# Fitting a nanobody to the β-sheet of ribosomal protein bS6

The target is bS6, a protein of the small ribosomal subunit, from a bacterium of the Terrabacteria group. The site covers the face and edge of its β-sheet, with a neighboring helix and loops.

Target sequence: MRQYELMCILNPDLEESRIDEIVNRFQEIVRNNGGEVQGVDKWGKKRLAYPIKRFHDGYYVVMNFTGNNELLKELDRIAKITEENLRHIIVRRD

Starting nanobody: QVQLQESGGGLVQAGGSLRLSCAASGRTDSLYRIGWFRQAPGKEREFVAAVNWIGGNTYYADSVKGRFTISRDNAKNTVFLQMNSLKPEDTAVYYCAGIDFHLNLRIVEEYNYWGKGTQVTVSS

Predicted complex (target, then binder):
């Protein structure tokens, strides 16, 4: 198990309840695959450095967690197929 | 491409301070993270500190917590490592490294860009 950070940029037009559902889904994936969620920070709407799927803003969320390679692949897979997720990156923290 | 240039290394007595700088140039608009690593002779390169470009979160190795502070100059694409209460065991070549969000990678295990390093020597 190693320490990771998921940063995702969600559709900026989502209601807060939908954002929470998506974030909770990601947390559940971590826990169900043997990982630990260490924190979630909702950074809110920010102007993008470049447009993503025609959006000029995005809603930023960061999740810190522990995981292994299999967990990362599953989290990446689910994030990829989440329509409201415009972009994400999973980065080793150390 | 992003280019990283370290500066500010040198010789200092134990208990002293140094401030390292890492200047980023090129396509800096998609930087995700800048970090500092160090490598002493005969040892593996080790993580020191990092700052996220978005959100400003900072991370520190346990060995430097409370003594080193990483910060970012919003105006100049420059990251600083303020090193206080230096010890002889802090002697190493210090490298600036970066992760670029623009590369369209989704899982990043290694920093993508590396500077050439700057020597820090702490004498007893």

Residues are numbered sequentially along each chain, not by an antibody scheme. All structures and outcomes here are computed, not measured in the lab.

At the start, binder Y32, R33, N52 and Y59 converge on the carboxylate of target E5. Binder Y32 and F101 cover a hydrophobic patch around target M7 and I89, while binder residues 106 and 108, in CDR3, pair their backbone with the target's edge strand.

## Round 1: H102N, L105P, E110S, N112D

In CDR3, binder H102 grazes target Y50, and L105 makes a backbone hydrogen bond to target R87; binder E110 and N112 have no steady partner. The variant ranks far worse than the start, and no reliable pose emerges. Proline lacks an amide hydrogen and restricts the backbone, so it may distort the loop.

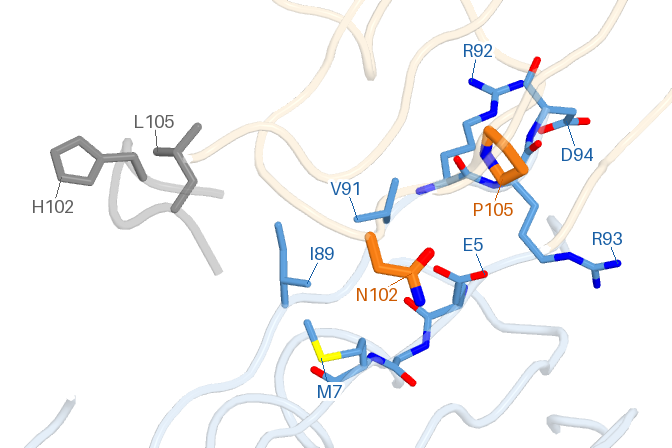
H102N and L105P, overlaid on the earlier pose, with old side chains gray, new ones orange and target residues, including M7, I89 and V91, blue. Throughout, dashed lines are the polar contacts of just the one model drawn; the description keeps to bonds found in a majority of the models.

## Round 2: D29I, N52V, F101Y, V108I

Binder D29 brushes target A49, and N52 hydrogen-bonds to target E5. Binder F101 lies on target M7, I9, R87 and I89, the last also touched by binder V108. The calculation disfavors this set and leaves its placement uncertain. Valine cannot keep the hydrogen bond, and isoleucine may crowd the strand pairing, but neither effect is isolated.

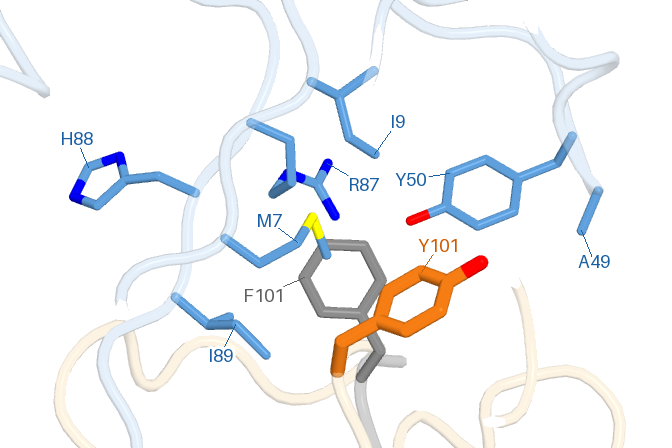
F101Y beside target M7, I9, R87 and I89.

## Round 3: H102F, L103R, I107V, E110G

Binder I107 sits between the target's helix and sheet, against L72, D76 and I90. Binder H102 skims target Y50, while the other two positions lack lasting contacts. This variant ranks worse. Binder F102 engages target Y50 and R87, and R103 just reaches that arginine, but V107 loses target L72. The contacts do not clearly explain the result.

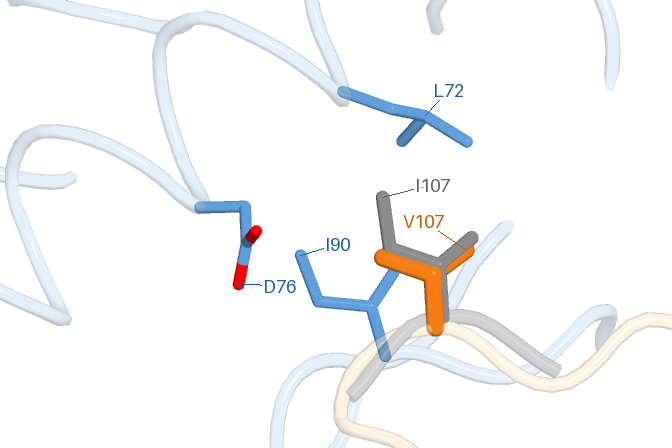
I107V with target L72, D76 and I90.

## Round 4: I54L, F101V, V108G

In CDR2, binder I54 rests on target W43 and Y60; binder F101 covers the hydrophobic patch, and V108 pairs with target I90 and R92. The changes are predicted to destabilize the complex. Leucine keeps both aromatic partners, but binder V101 reaches only target M7, and G108 lets go altogether. Less buried surface and a floppier backbone are the likely costs.

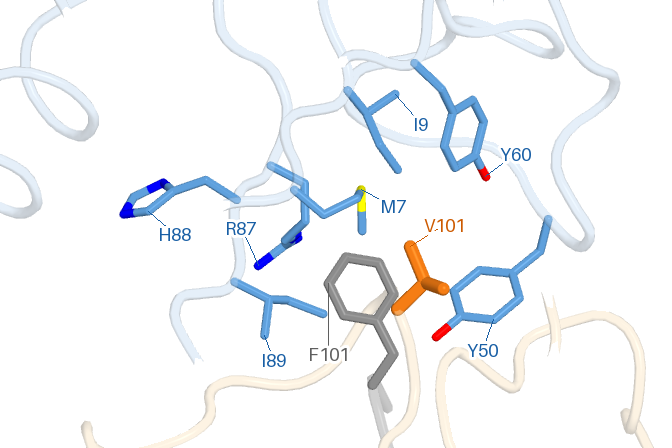
F101V over target M7, I9, R87 and I89.

## Round 5: Y32I, R33A, F101L, I107F

In CDR1, Y32 hydrogen-bonds to target E5 and leans on target M7, I89 and V91, while binder R33 forms a salt bridge with the same glutamate. Binder F101 and I107 pack against sheet and helix. The combination is strongly disfavored by the calculation, with no dependable pose. Removing two partners from a carboxylate probably leaves its charge poorly compensated.

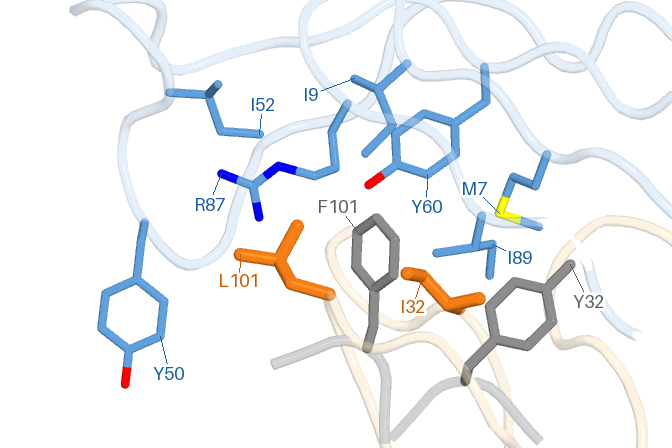
F101L and Y32I near target M7, I9 and I89.

## Round 6: R33E, F101W, R106I

Binder R33 pairs with target E5, F101 occupies the patch, and R106 forms a salt bridge with target D76 while close to target K80. The result ranks worse. Tryptophan still covers much of the patch, and isoleucine keeps the backbone bond to target I90. Binder E33 finds target R93 but also sits near target E5, where repulsion plausibly offsets the new salt bridge.

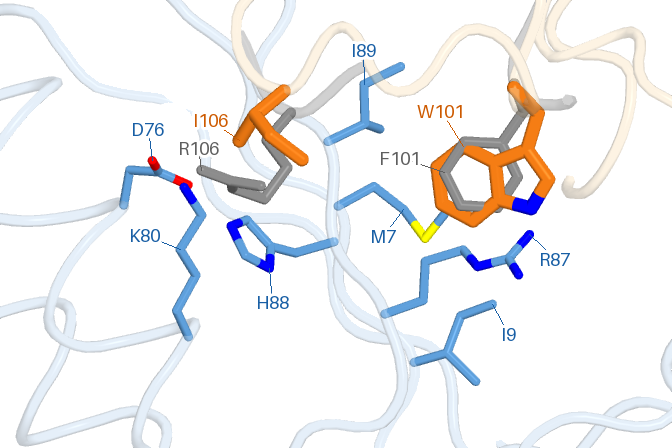
F101W and R106I with target M7, D76, K80, H88 and I89.

## Round 7: D100Y, H102N, L105P, E110S

Binder D100 and E110 have no regular target partner; H102 lightly meets target Y50, and L105 has its backbone bond to target R87. A large destabilization is predicted, and the nanobody cannot be placed reliably. Three changes recur from round 1, suggesting a shared cause, perhaps the proline.

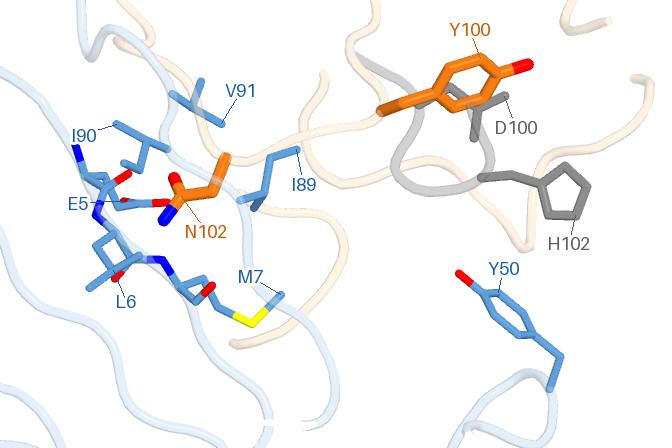
H102N and D100Y, overlaid on the earlier pose, with target M7, Y50 and I89.

## Round 8: S30N, Y32L, I99V, V108I

Binder Y32 links target E5 to the patch, V108 lies along the edge strand, I99 grazes target V91, and S30 makes no steady contact. This set ranks far worse, with an uncertain pose. Leucine is hydrophobic but lacks tyrosine's hydroxyl and reach, which may be the main loss.

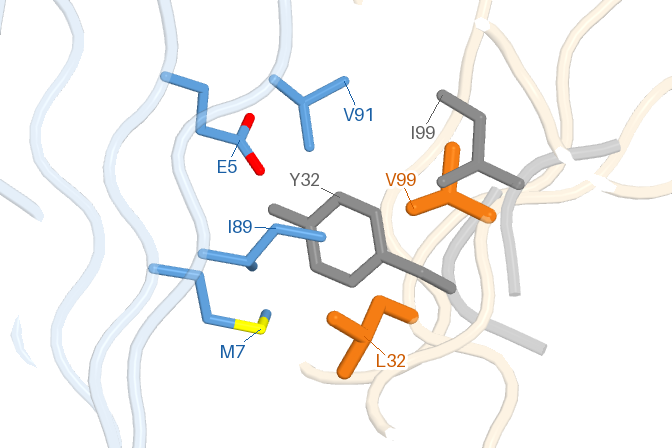
Y32L and I99V beside target E5, M7, I89 and V91.

## Round 9: N52E, Y59I, R106K

Binder N52 and Y59 both hydrogen-bond to target E5, and binder R106 pairs with target D76. The calculation strongly disfavors the variant and settles on no clear pose. Lysine preserves the positive charge, so suspicion falls on CDR2, where an acid replaces a donor beside the target's carboxylate.

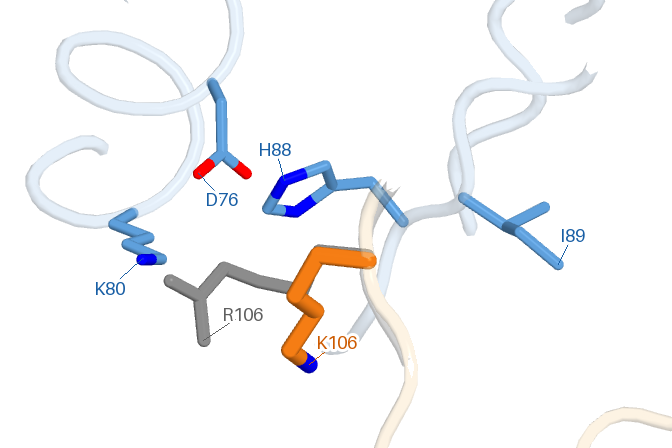
R106K among target D76, K80, H88 and I89.

## Round 10: Y32R, R33H, G55H

Binder Y32 and R33 hold target E5, while binder G55 just reaches target W43. These changes are predicted to destabilize the complex greatly, and no trustworthy pose remains. Moving the arginine one position along probably puts charge on the hydrophobic patch, while the shorter, mostly neutral histidine is a poor salt-bridge partner.

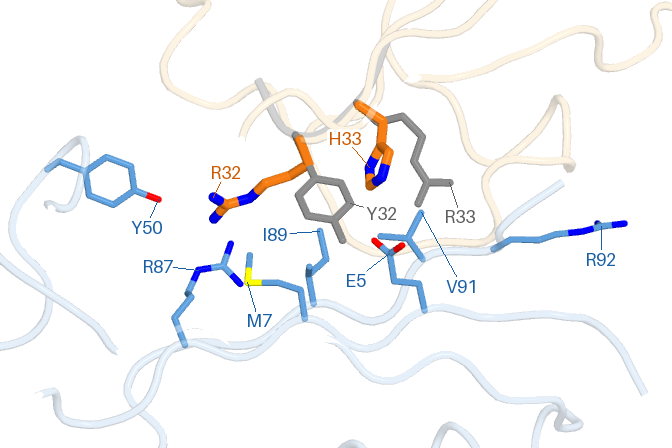
Y32R and R33H, overlaid on the earlier pose, with target E5, M7, V91 and R92.

## Round 11: Y32W, Y59W, F101D

Both binder tyrosines offer their hydroxyls to target E5, and binder F101 covers target M7, I9 and I89. The variant ranks far worse, and its contacts cannot be read reliably. Burying aspartate against those side chains should be costly, and the tryptophans may be too bulky.

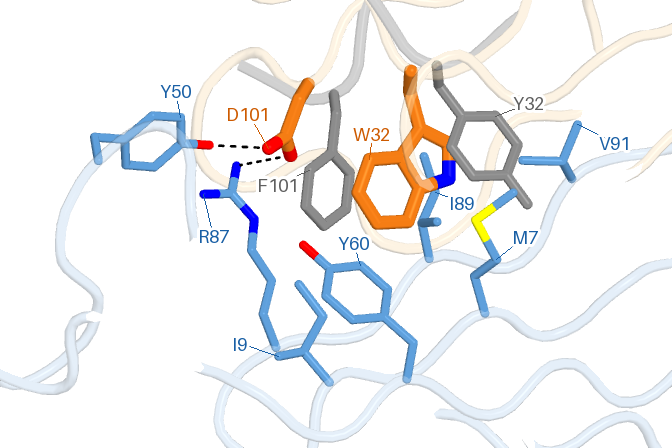
Y32W and F101D against target M7, I9, I89 and V91.

## Round 12: Y32S, I54V, Y59Q, F101L

Four binder side chains shrink: Y32 and Y59 at target E5, I54 on target W43 and Y60, and F101 on the patch. The calculation heavily disfavors them and yields no convincing pose. Losing three aromatic rings likely leaves too little surface against the sheet.

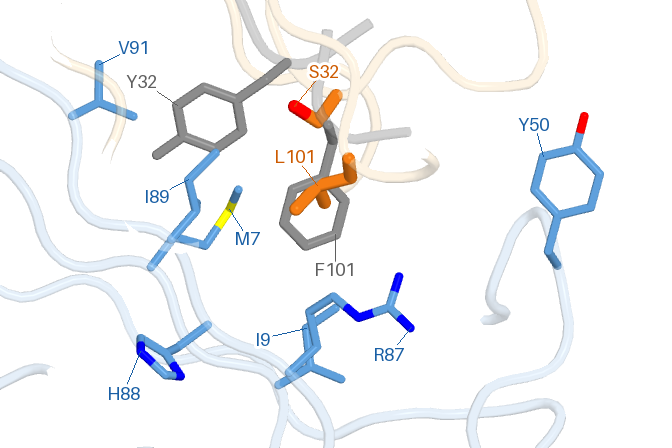
F101L and Y32S near target M7, I9, I89 and V91.

## Round 13: R33G, I54T, I107F

Binder R33 bonds to target E5 and the backbone of target R92. Binder I54 touches the target's aromatic pair, and I107 sits beside its helix. The variant ranks far worse, with no secure placement. The missing salt bridge is one plausible cause; phenylalanine may also crowd the helix.

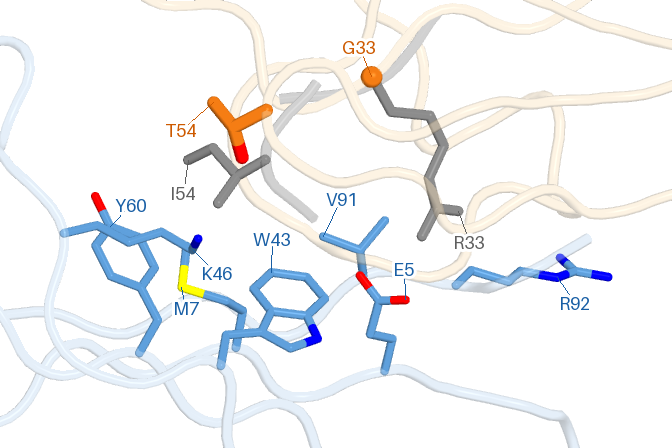
I54T and R33G, overlaid on the earlier pose, with target E5, W43, Y60 and R92.

## Round 14: G55V, R106T, I107V

The current lead is still the starting design. Its G55 skims target W43, its R106 pairs with target D76 near the like-charged K80, and its I107 touches target L72, D76 and I90. This variant ranks better and becomes the current lead, carrying all three changes forward.

Binder V55 now rests on target W43. Binder T106 hydrogen-bonds to target D76, contacts target K80 and H88, and keeps the backbone pairing. Added nonpolar contact and relief of charge repulsion could both contribute. Binder V107 gives up target L72, as in the disfavored round 3, so its own value is unclear.

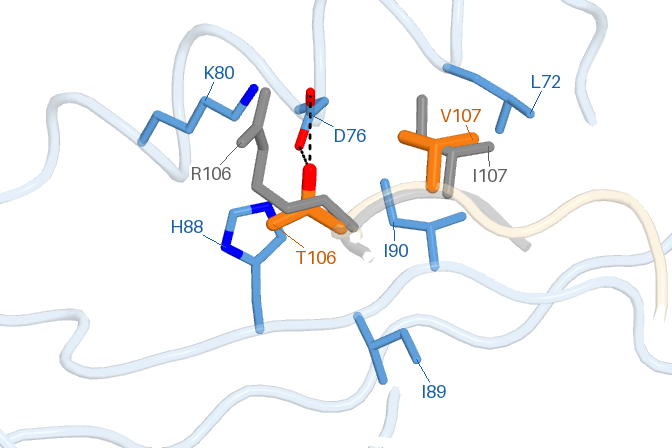
R106T and I107V with target L72, D76, K80, H88 and I90.

## Round 15: Y32I, N52K, N57L, I99Y

In the current lead, Y32, N52 and N57 all hydrogen-bond to target E5, and I99 lies against target V91. The changes are predicted to destabilize the complex severely, leaving the pose unresolved. Lysine complements the glutamate's charge but may not replace well-placed hydrogen bonds, and tyrosine may overfill position 99.

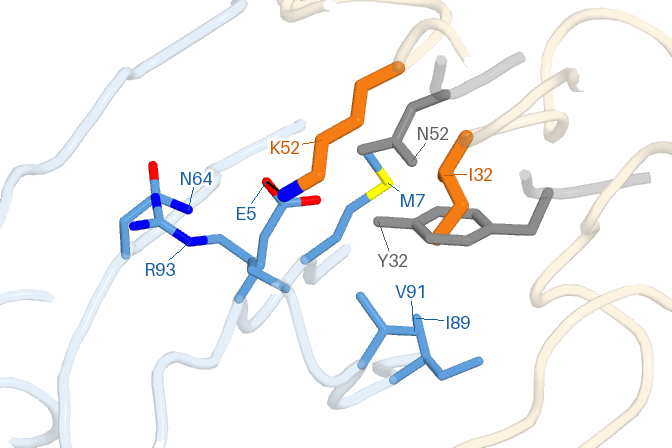
Y32I and N52K around target E5, M7 and N64.

## Round 16: I54F, V55G, V108A

Binder I54, V55 and V108 touch target Y60, W43 and I89, respectively. The variant ranks far worse than the current lead. Binder F54 reaches both aromatics, but G55 hardly meets the tryptophan, and A108 retains only its backbone bond to target I90. Binder Y59 also loses a hydrogen bond to target N64. The larger ring apparently cannot make up for the two valines.

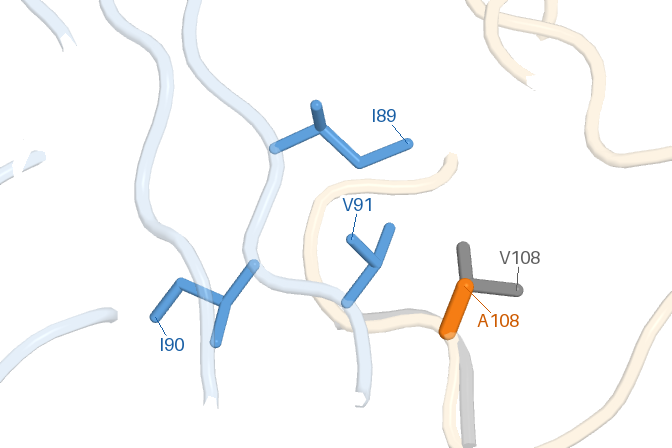
V108A alongside target I89, I90 and V91.

## Round 17: Y59L, I99L, F101Y, N104K

Binder Y59 hydrogen-bonds to target E5 and N64 and leans on target R93. Binder I99 touches target V91, F101 covers the patch and target R87, and N104 has no steady partner. The calculation favors this set over the current lead, and all four changes are kept.

Binder Y101 still covers target M7, I9 and I89 and adds a hydrogen bond to target Y60, a plausible gain, although the same change belongs to the disfavored set of round 2. Binder L99 stays on target V91, K104 remains free, and L59 only brushes target R93. Target E5 loses its bonds to binder positions 59 and 52, suggesting that both are dispensable here.

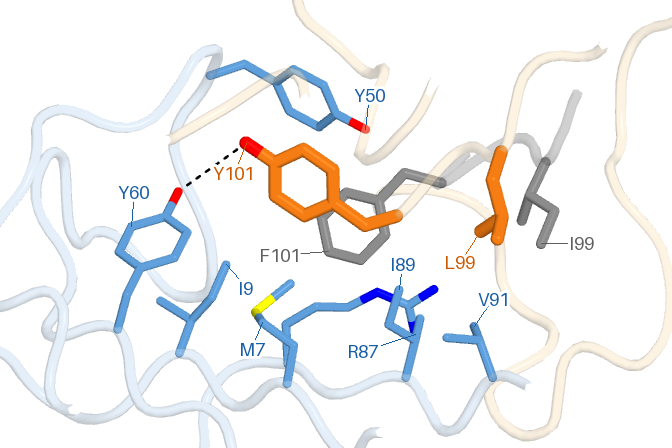
F101Y and I99L with target M7, I9, Y60, I89 and V91.

## What bS6 wants from a binder

The best design comes from round 17 and combines G55V, Y59L, I99L, F101Y, N104K, R106T and I107V. It ranks far better than the start, with a confidently predicted interface.

Final nanobody: QVQLQESGGGLVQAGGSLRLSCAASGRTDSLYRIGWFRQAPGKEREFVAAVNWIVGNTLYADSVKGRFTISRDNAKNTVFLQMNSLKPEDTAVYYCAGLDYHLKLTVVEEYNYWGKGTQVTVSS

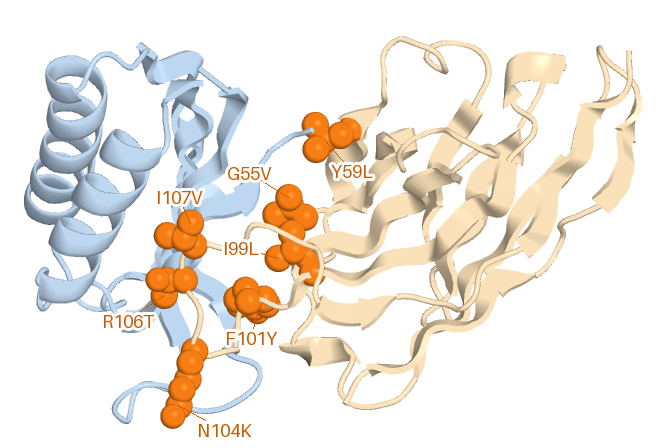
The whole final complex, with the target pale blue, the binder pale orange and side chains that differ from the start as orange spheres.

Since changes always come in groups, single-position preferences are inferences. The predictions favor keeping binder Y32 and R33 on target E5, the tyrosine also covering nonpolar sheet and the arginine balancing the charge. Every variant replacing either ranks worse. At binder 101, they favor phenylalanine or tyrosine over target M7, I9 and I89, with tyrosine able to hydrogen-bond to target Y60.

Around this core, they favor aliphatic side chains: binder I54 and V55 against target W43, and binder L99 against target V91. Along the sheet edge, binder T106, V107 and V108 combine compact, strand-forming side chains with backbone pairing to target I90, and the threonine satisfies target D76 without bringing positive charge near target K80.

The predictions disfavor designs that put acids beside target E5 or on the hydrophobic patch, proline at binder 105, phenylalanine at 107, or either larger or smaller replacements for valine at 108.